# A minibinder against a Filomicrobium histidine kinase

The target is a histidine kinase from Filomicrobium, and the sequence here may be just one domain of it. The site is a largely helical surface, with a stretch of loop alongside.

Target sequence: MSPLDDTPSPAIDLAFLQRYTLGDADLQKEILELFAAQLETSLGKLKSAETAQEWLRAAHTLKGSARTVGAGSLADSAQAAESISDPSDPDSRHKAFVVIEREAQAVAAFLSAHRP

Starting binder, 79 residues: SIENLLRRLDERGYEVVILVPAEENGEDVWKLVVIVEVDGIERFVLFIVNEEKVTVGAGAKNMSEEKKREFEELFESML

Modelled complex:
Amino acid sequence: MSPLDDTPSPAIDLAFLQRYTLGDADLQKEILELFAAQLETSLGKLKSAETAQEWLRAAHTLKGSARTVGAGSLADSAQAAESISDPSDPDSRHKAFVVIEREAQAVAAFLSAHRP
Amino acid sequence: SIENLLRRLDERGYEVVILVPAEENGEDVWKLVVIVEVDGIERFVLFIVNEEKVTVGAGAKNMSEEKKREFEELFESML
């Protein structure tokens, strides 16, 4: 018995990637591997940001790359981080970073489950 | 230079969505994924870039060799 619209959204929309890679599975696999590497870099930049400018630039970049690979929930958390009211405040940045890190963990788990 | 390529891609309206340092055959390269339009369809294309060359990545089965060289030559001119 299945409740209506209770299906969780996947961390990455693979159908989206398939459309924009035109069904090229080798390209899709390489894009996902490159995204995983770039995600680690982006998280490091967000964690180490010391100014509003550093934070906003890193959040904007993460939002764009996450949208590209179909990581919609991660992209939403990056957009929220980009839109916080006081990006110069370390506590405000930290609260937003915790959300991003949780979504990034979901992406990492998804990637692990979809690699034999 | 990769910096010049990225600046000129932005000026021309190309969206670079992934940029990662990598190694191919013992040589340092950049891997970048760019949104391009081919035959009226926006798609992702992987480019492998060093100081002198731009090469379309191995996974681009749905792009003619002629179109691949067209992008390679264009982007090489921006280095």

The target offers nonpolar side chains such as Leu22, Ile31, Leu34 and Phe35, together with Tyr20 and the polar Asp24, Glu30, Gln38, Ser65 and Thr68. The binder meets them mainly with three strands. None of these binders has been made or assayed, so every structure and every effect on binding is a prediction. Each candidate is built on, and compared with, the best design so far, called the reference.

## The third strand and its surroundings

The opening candidate, R43Q, is predicted to be harmless, and the reference stays. Binder Gln43 rests on target Leu22 as the arginine does, so this contact seems not to need a positive charge. Elsewhere, binder Lys61 loses a backbone hydrogen bond to target Asp24, at no evident cost.

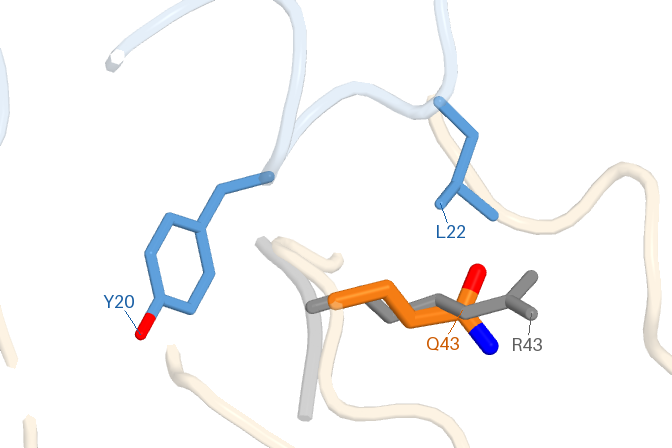
R43Q near target Tyr20 and Leu22, with the old side chain in gray, the new one in orange and target residues in blue. Here and below, any dashes link polar atoms that lie close in one sampled model; some don't hold up in repeat predictions, and the text doesn't count them.

F44L is favored by the calculation and becomes the reference. Binder Phe44 lies against target Leu17, Tyr20, Ile31 and Thr68, and shares a main-chain hydrogen bond with Tyr20. Leucine gives up Leu17 but keeps the rest, while binder Val17 gains a backbone hydrogen bond to target Gln38. The smaller hydrophobic side chain may let the sheet settle more comfortably.

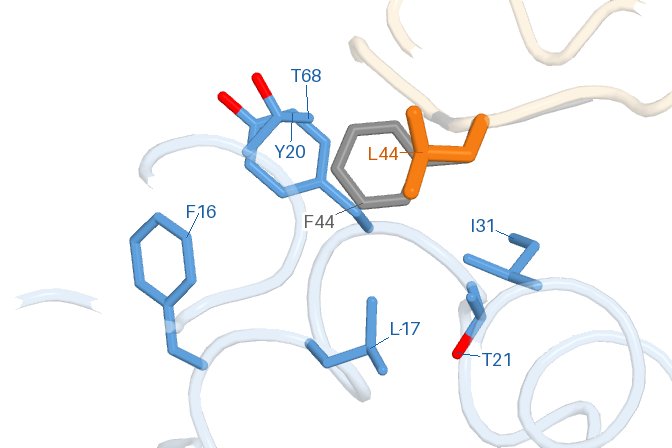
F44L among target Leu17, Tyr20, Ile31 and Thr68.

With L19F, L46M and G59D together, binding is less likely, by the model, and the set is dropped. Binder Phe19 keeps the backbone hydrogen bond to target Gln38, but Met46 only grazes target Glu30 and Leu34, whereas Leu46 sits against Glu30. Binder Val20 also loses target Leu34. Binder Asp59 brings a negative charge near target Asp24. Looser packing or repulsion could be responsible, and no single mutation can be blamed.

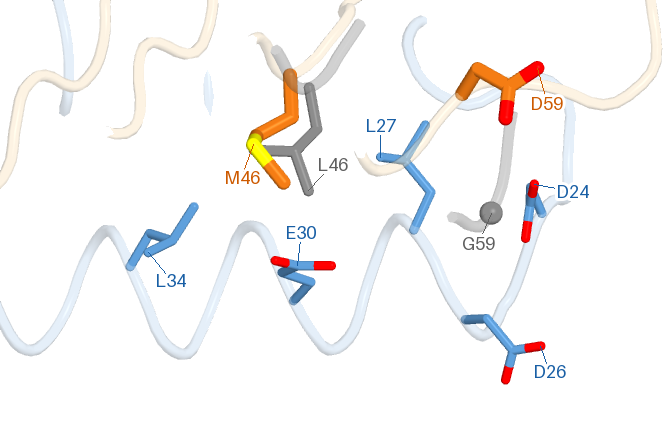
L46M and G59D beside target Asp24, Asp26, Leu27, Glu30 and Leu34.

## The first strand and the start of the third

V17T makes no real difference to the calculation and is not kept. Threonine is shaped like valine, with a hydroxyl replacing a methyl. Binder Thr17 preserves the backbone hydrogen bond to target Gln38 and the packing on Thr68, though not that on Ser65, and its hydroxyl shows no bond to the target in this model.

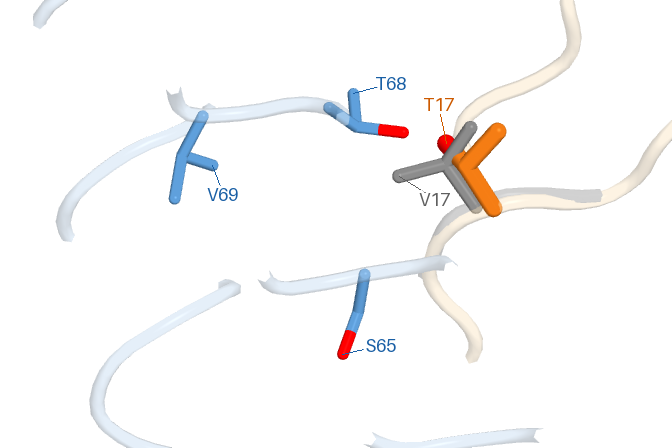
V17T next to target Ser65, Thr68 and Val69.

The combination of V17T, L19M and R43Q is predicted to be helpful, and all three enter the reference. Binder Thr17 now hydrogen-bonds to target Thr68 as well as leaning on it, although its backbone bond to Gln38 and its Ser65 contact are absent. Binder Met19 retains a backbone bond to target Gln38, and Gln43 stays on target Leu22. The new polar link is a plausible contributor, but V17T and R43Q are each neutral alone, and this comparison cannot divide the credit.

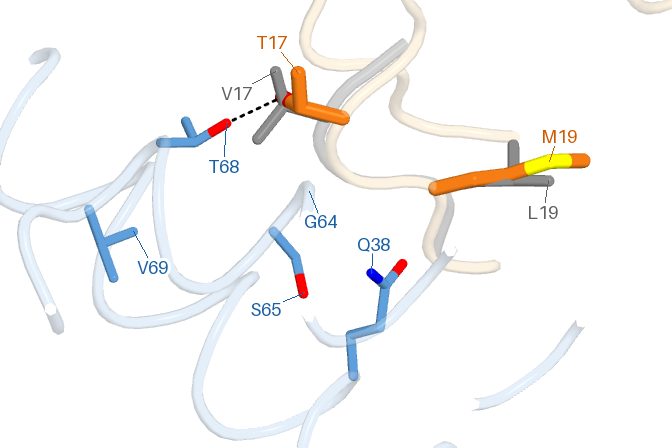
V17T and L19M with target Gln38, Ser65 and Thr68.

By the model, I41V leaves binding about as likely as before, so isoleucine stays. Either side chain at binder position 41 merely brushes target Leu22, which probably leaves little to lose by trimming a methyl group.

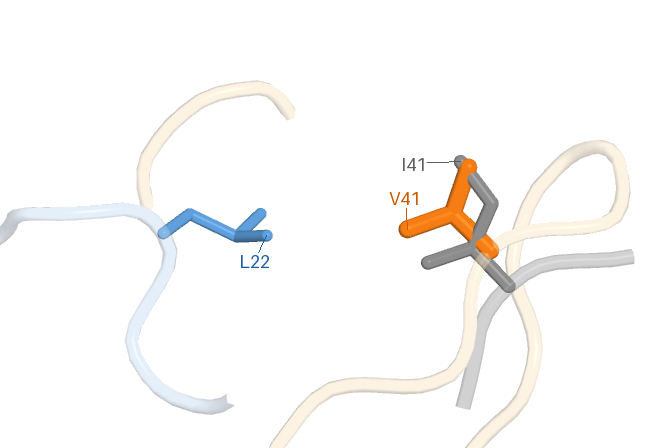
I41V near target Leu22.

## The center of the sheet

The calculation strongly disfavors V33F, and it is discarded. Binder Val33 sits against target Ile31, and phenylalanine reaches Leu27 and Leu34 as well. Meanwhile the binder's loop lets go, with Lys61 leaving target Asp24 and Asn62 leaving target Leu22. My reading is that the ring is too bulky and shifts the binder, so that wider contact here is paid for elsewhere.

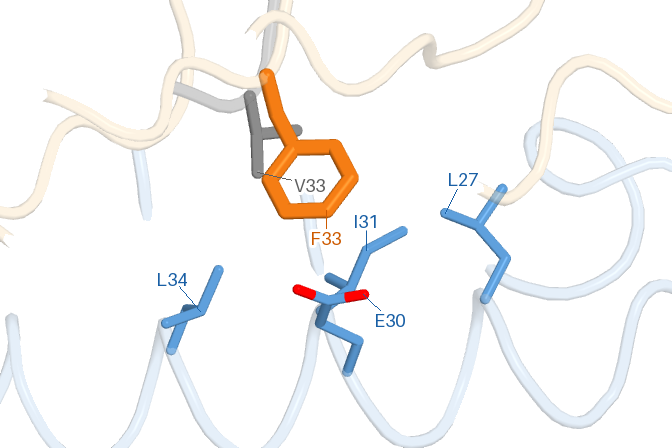
V33F against target Leu27, Glu30, Ile31 and Leu34.

L44Q is predicted to be very harmful, and leucine remains. Binder Gln44 still touches target Tyr20, Ile31 and Thr68, but the main-chain hydrogen bond with Tyr20 disappears. New bonds form from Gln44 to the backbone of target Thr68, and between the backbones of binder Thr17 and target Ser65. They apparently cannot make up for that loss and for placing an amide in a largely nonpolar pocket.

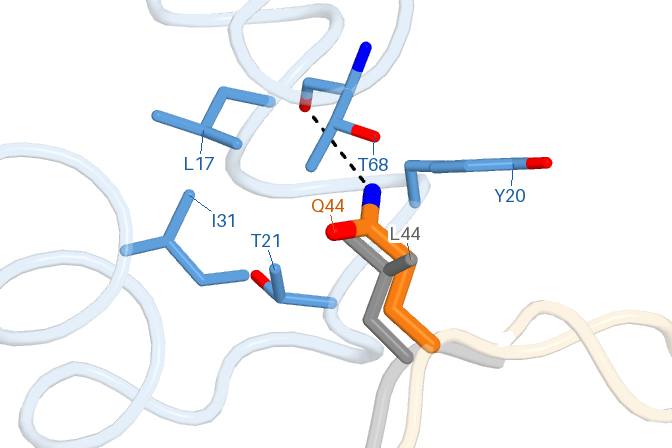
L44Q among target Leu17, Tyr20, Ile31 and Thr68.

## Edges, loops and the second strand

E42N is neither favored nor disfavored by the calculation, leaving the reference unchanged. Binder residue 42 only skims target Tyr20 as glutamate or asparagine, so its charge seems to matter little.

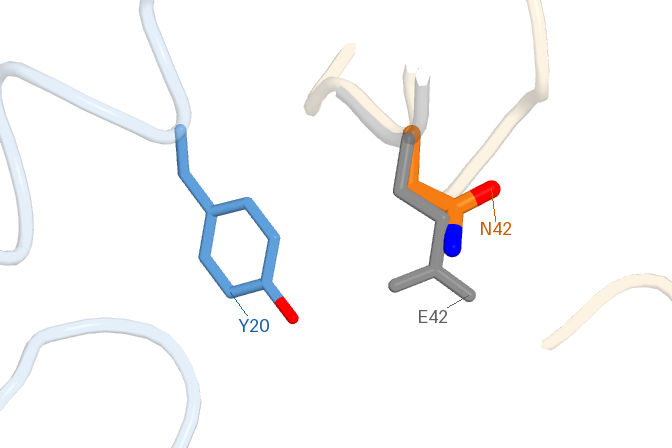
E42N beside target Tyr20.

The loop mutation K61N is predicted to be harmless, but brings no gain and is set aside. Binder Asn61 lies against target Asp24 just as lysine does. The lysine makes no salt bridge there in the reference, which may be why its charge is dispensable.

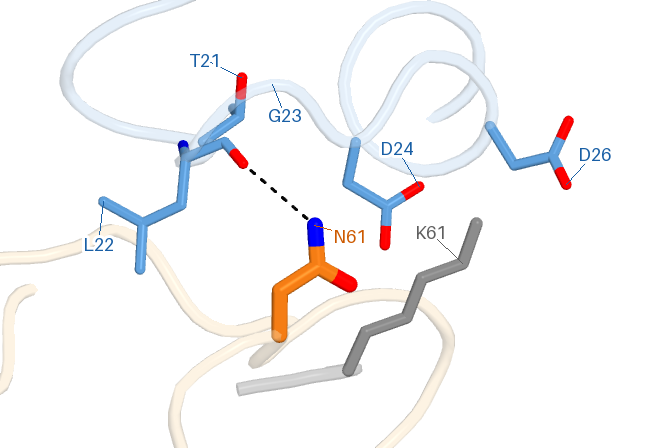
K61N near target Leu22, Gly23, Asp24 and Asp26.

K61E, too, is about as likely to bind as the reference, by the model, and is not adopted. Binder Glu61 has only a glancing contact with target Asp24. An acid might be expected to clash with that aspartate, but at this edge it presumably has room to turn away.

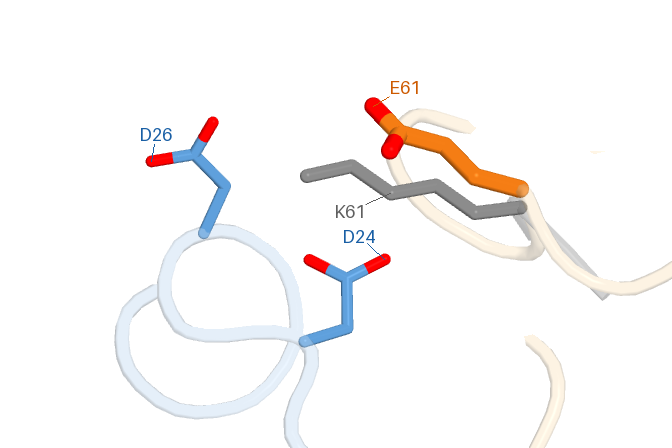
K61E near target Asp24 and Asp26.

For E15Q the prediction is again no change, so glutamate stays. Binder residue 15 lies in a loop and has no persistent contact with the target in either form.

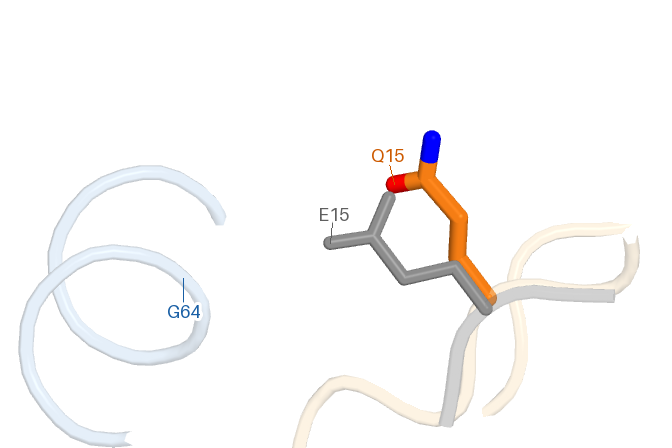
E15Q in the vicinity of target Gly64.

I35P is favored by the calculation and joins the reference. Neither isoleucine nor proline at binder position 35, in the second strand, touches the target steadily, so the contacts do not explain the gain. Proline restricts the backbone and could alter the sheet's shape, but that is conjecture.

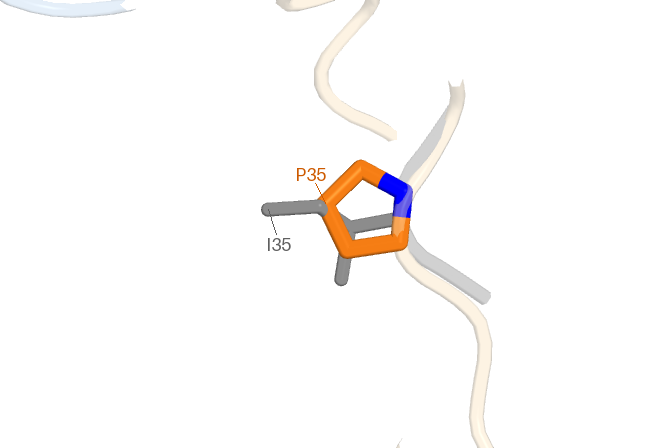
I35P, with no target residue close enough to be drawn.

A candidate carrying M19T, K31L and V33M is much less likely to bind, by the model, and is rejected. No reliable docked arrangement emerges, so its contacts cannot be read. In the reference, binder Met19 has a backbone bond to target Gln38, binder Lys31 forms a salt bridge with target Glu30 and rests on Leu34, and binder Val33 meets target Ile31. Leucine cannot make that salt bridge, and methionine may crowd position 33 as phenylalanine seems to, but the mutations' separate effects are unknown.

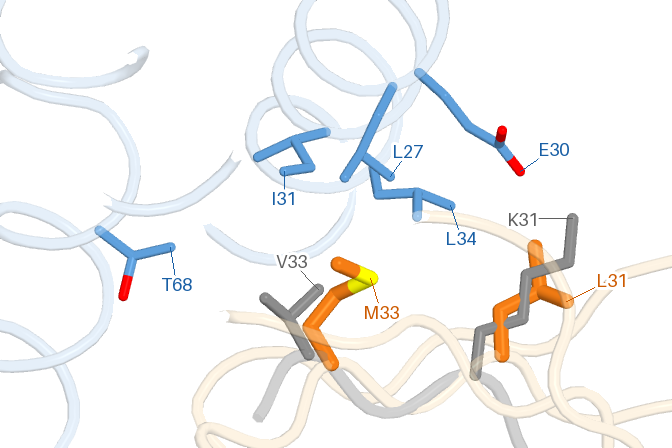
V33M and K31L shown with target Leu27, Glu30, Ile31, Leu34 and Thr68.

## The flanking strands and the first helix

Taken together, T17V, V20T and Q43R are strongly disfavored by the calculation, and the reference stands. Binder Val17 still touches target Thr68 but loses the hydrogen bonds to it and to Gln38. Binder Thr20 keeps target Leu34 and bonds to its backbone, yet gives up the packing of Val20 on Ala37 and Gln38. Binder Ile18 also leaves target Ser65. Binder Arg43 stays on target Leu22, and Glu42 gains a hydrogen bond to target Tyr20. The losses cluster on the first strand, which I suspect is where the trouble lies.

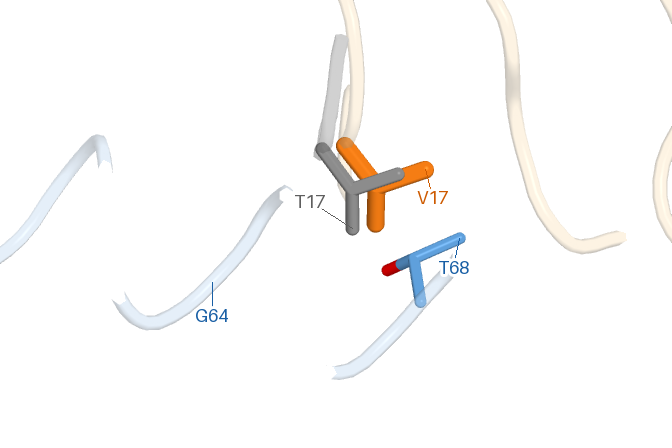
T17V near target Gly64 and Thr68.

E3P is predicted to be neither helpful nor harmful and is left out. Binder residue 3 makes no lasting contact with the target either way, and proline is often tolerated near the beginning of a helix.

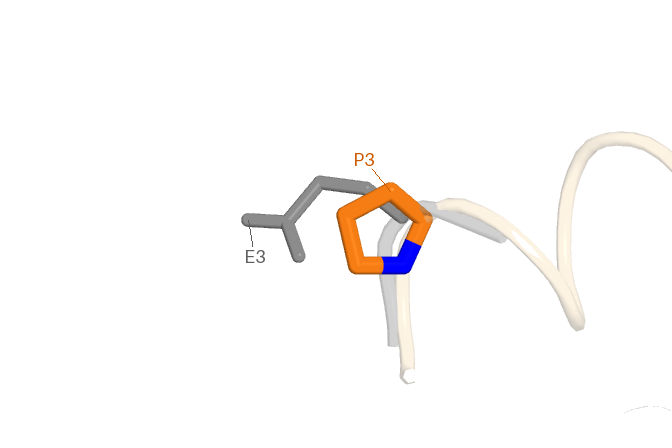
E3P, with no target residue within drawing range.

The calculation is indifferent to Q43I, so glutamine is retained. Binder Ile43 rests on target Leu22, as arginine and glutamine do. Any of these side chains can apparently supply enough carbon surface for that contact.

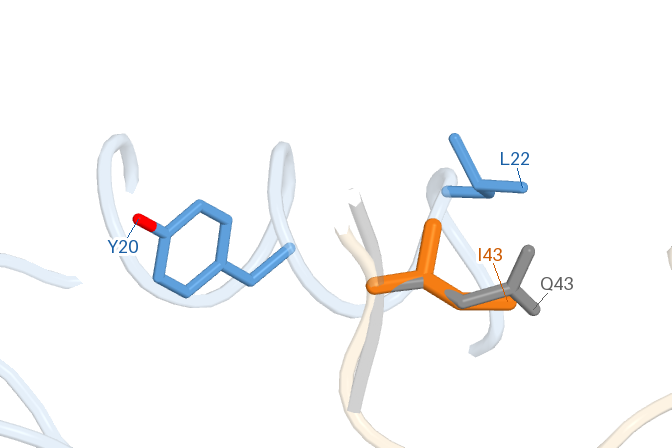
Q43I beside target Tyr20 and Leu22.

T17V on its own is predicted to be harmful, and threonine stays. Binder Val17 keeps the backbone bond to target Gln38 and the packing on Thr68, but has no hydroxyl to bond with Thr68. Binder Ile18 trades its contact with target Ser65 for one with Gln38. This isolates a contribution from Thr17. Since the earlier V17T alone is neutral and lacks the Thr68 bond, threonine seems to help when its surroundings let that bond form.

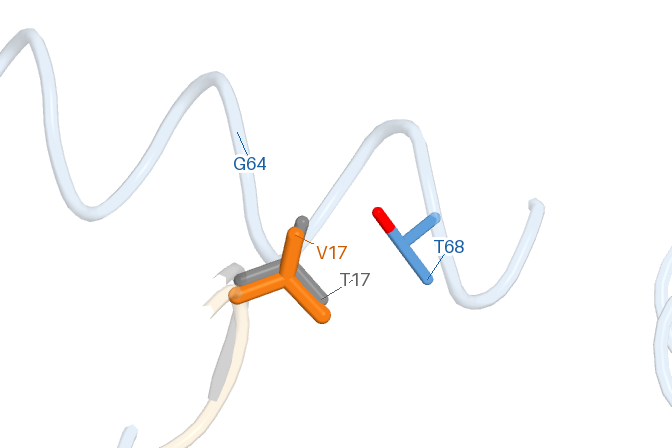
T17V shown with target Gly64 and Thr68.

## What the target wants

The best design carries V17T, L19M, I35P, R43Q and F44L. By the model it is far more likely to bind than the starting binder, and its interface is predicted with confidence.

Final binder: SIENLLRRLDERGYEVTIMVPAEENGEDVWKLVVPVEVDGIEQLVLFIVNEEKVTVGAGAKNMSEEKKREFEELFESML

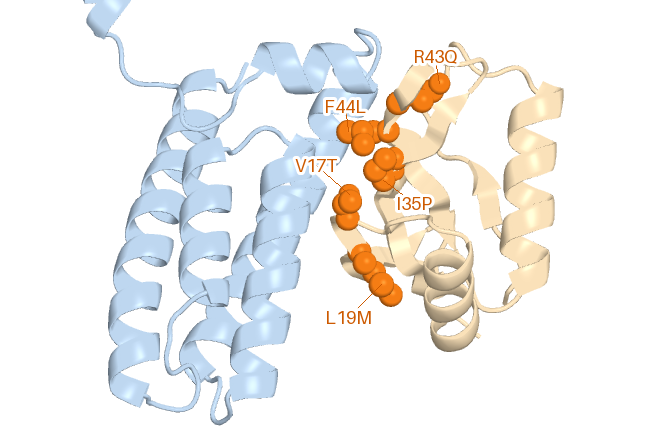
The final complex, with the target in pale blue, the binder in pale orange and side chains that differ from the start as orange spheres.

The predictions favor a sheet with modestly sized hydrophobic side chains at its center. Binder position 44 is best as leucine, against target Tyr20, Ile31 and Thr68, with its main-chain bond to Tyr20 intact. Position 33 suits a small valine against target Ile31. On the first strand, they favor Thr17 hydrogen-bonded to target Thr68, with the backbones of binder residues 17 and 19 bonded to target Gln38.

Binder Ile18 and Val20 cover the patch around target Leu34, while binder Lys31 pairs with target Glu30 and binder Leu46 rests beside that acid. These look worth preserving, though none is tested alone. Pro35 is favored without any steady contact, and binder positions 3, 15, 41, 42, 43 and 61 tolerate the substitutions tried.

The calculations argue against bulk at position 33, a polar amide at 44, and removing the hydroxyl at 17 once it bonds to the target. Extra contacts or hydrogen bonds appear to be a poor bargain when they displace those that already seat the sheet.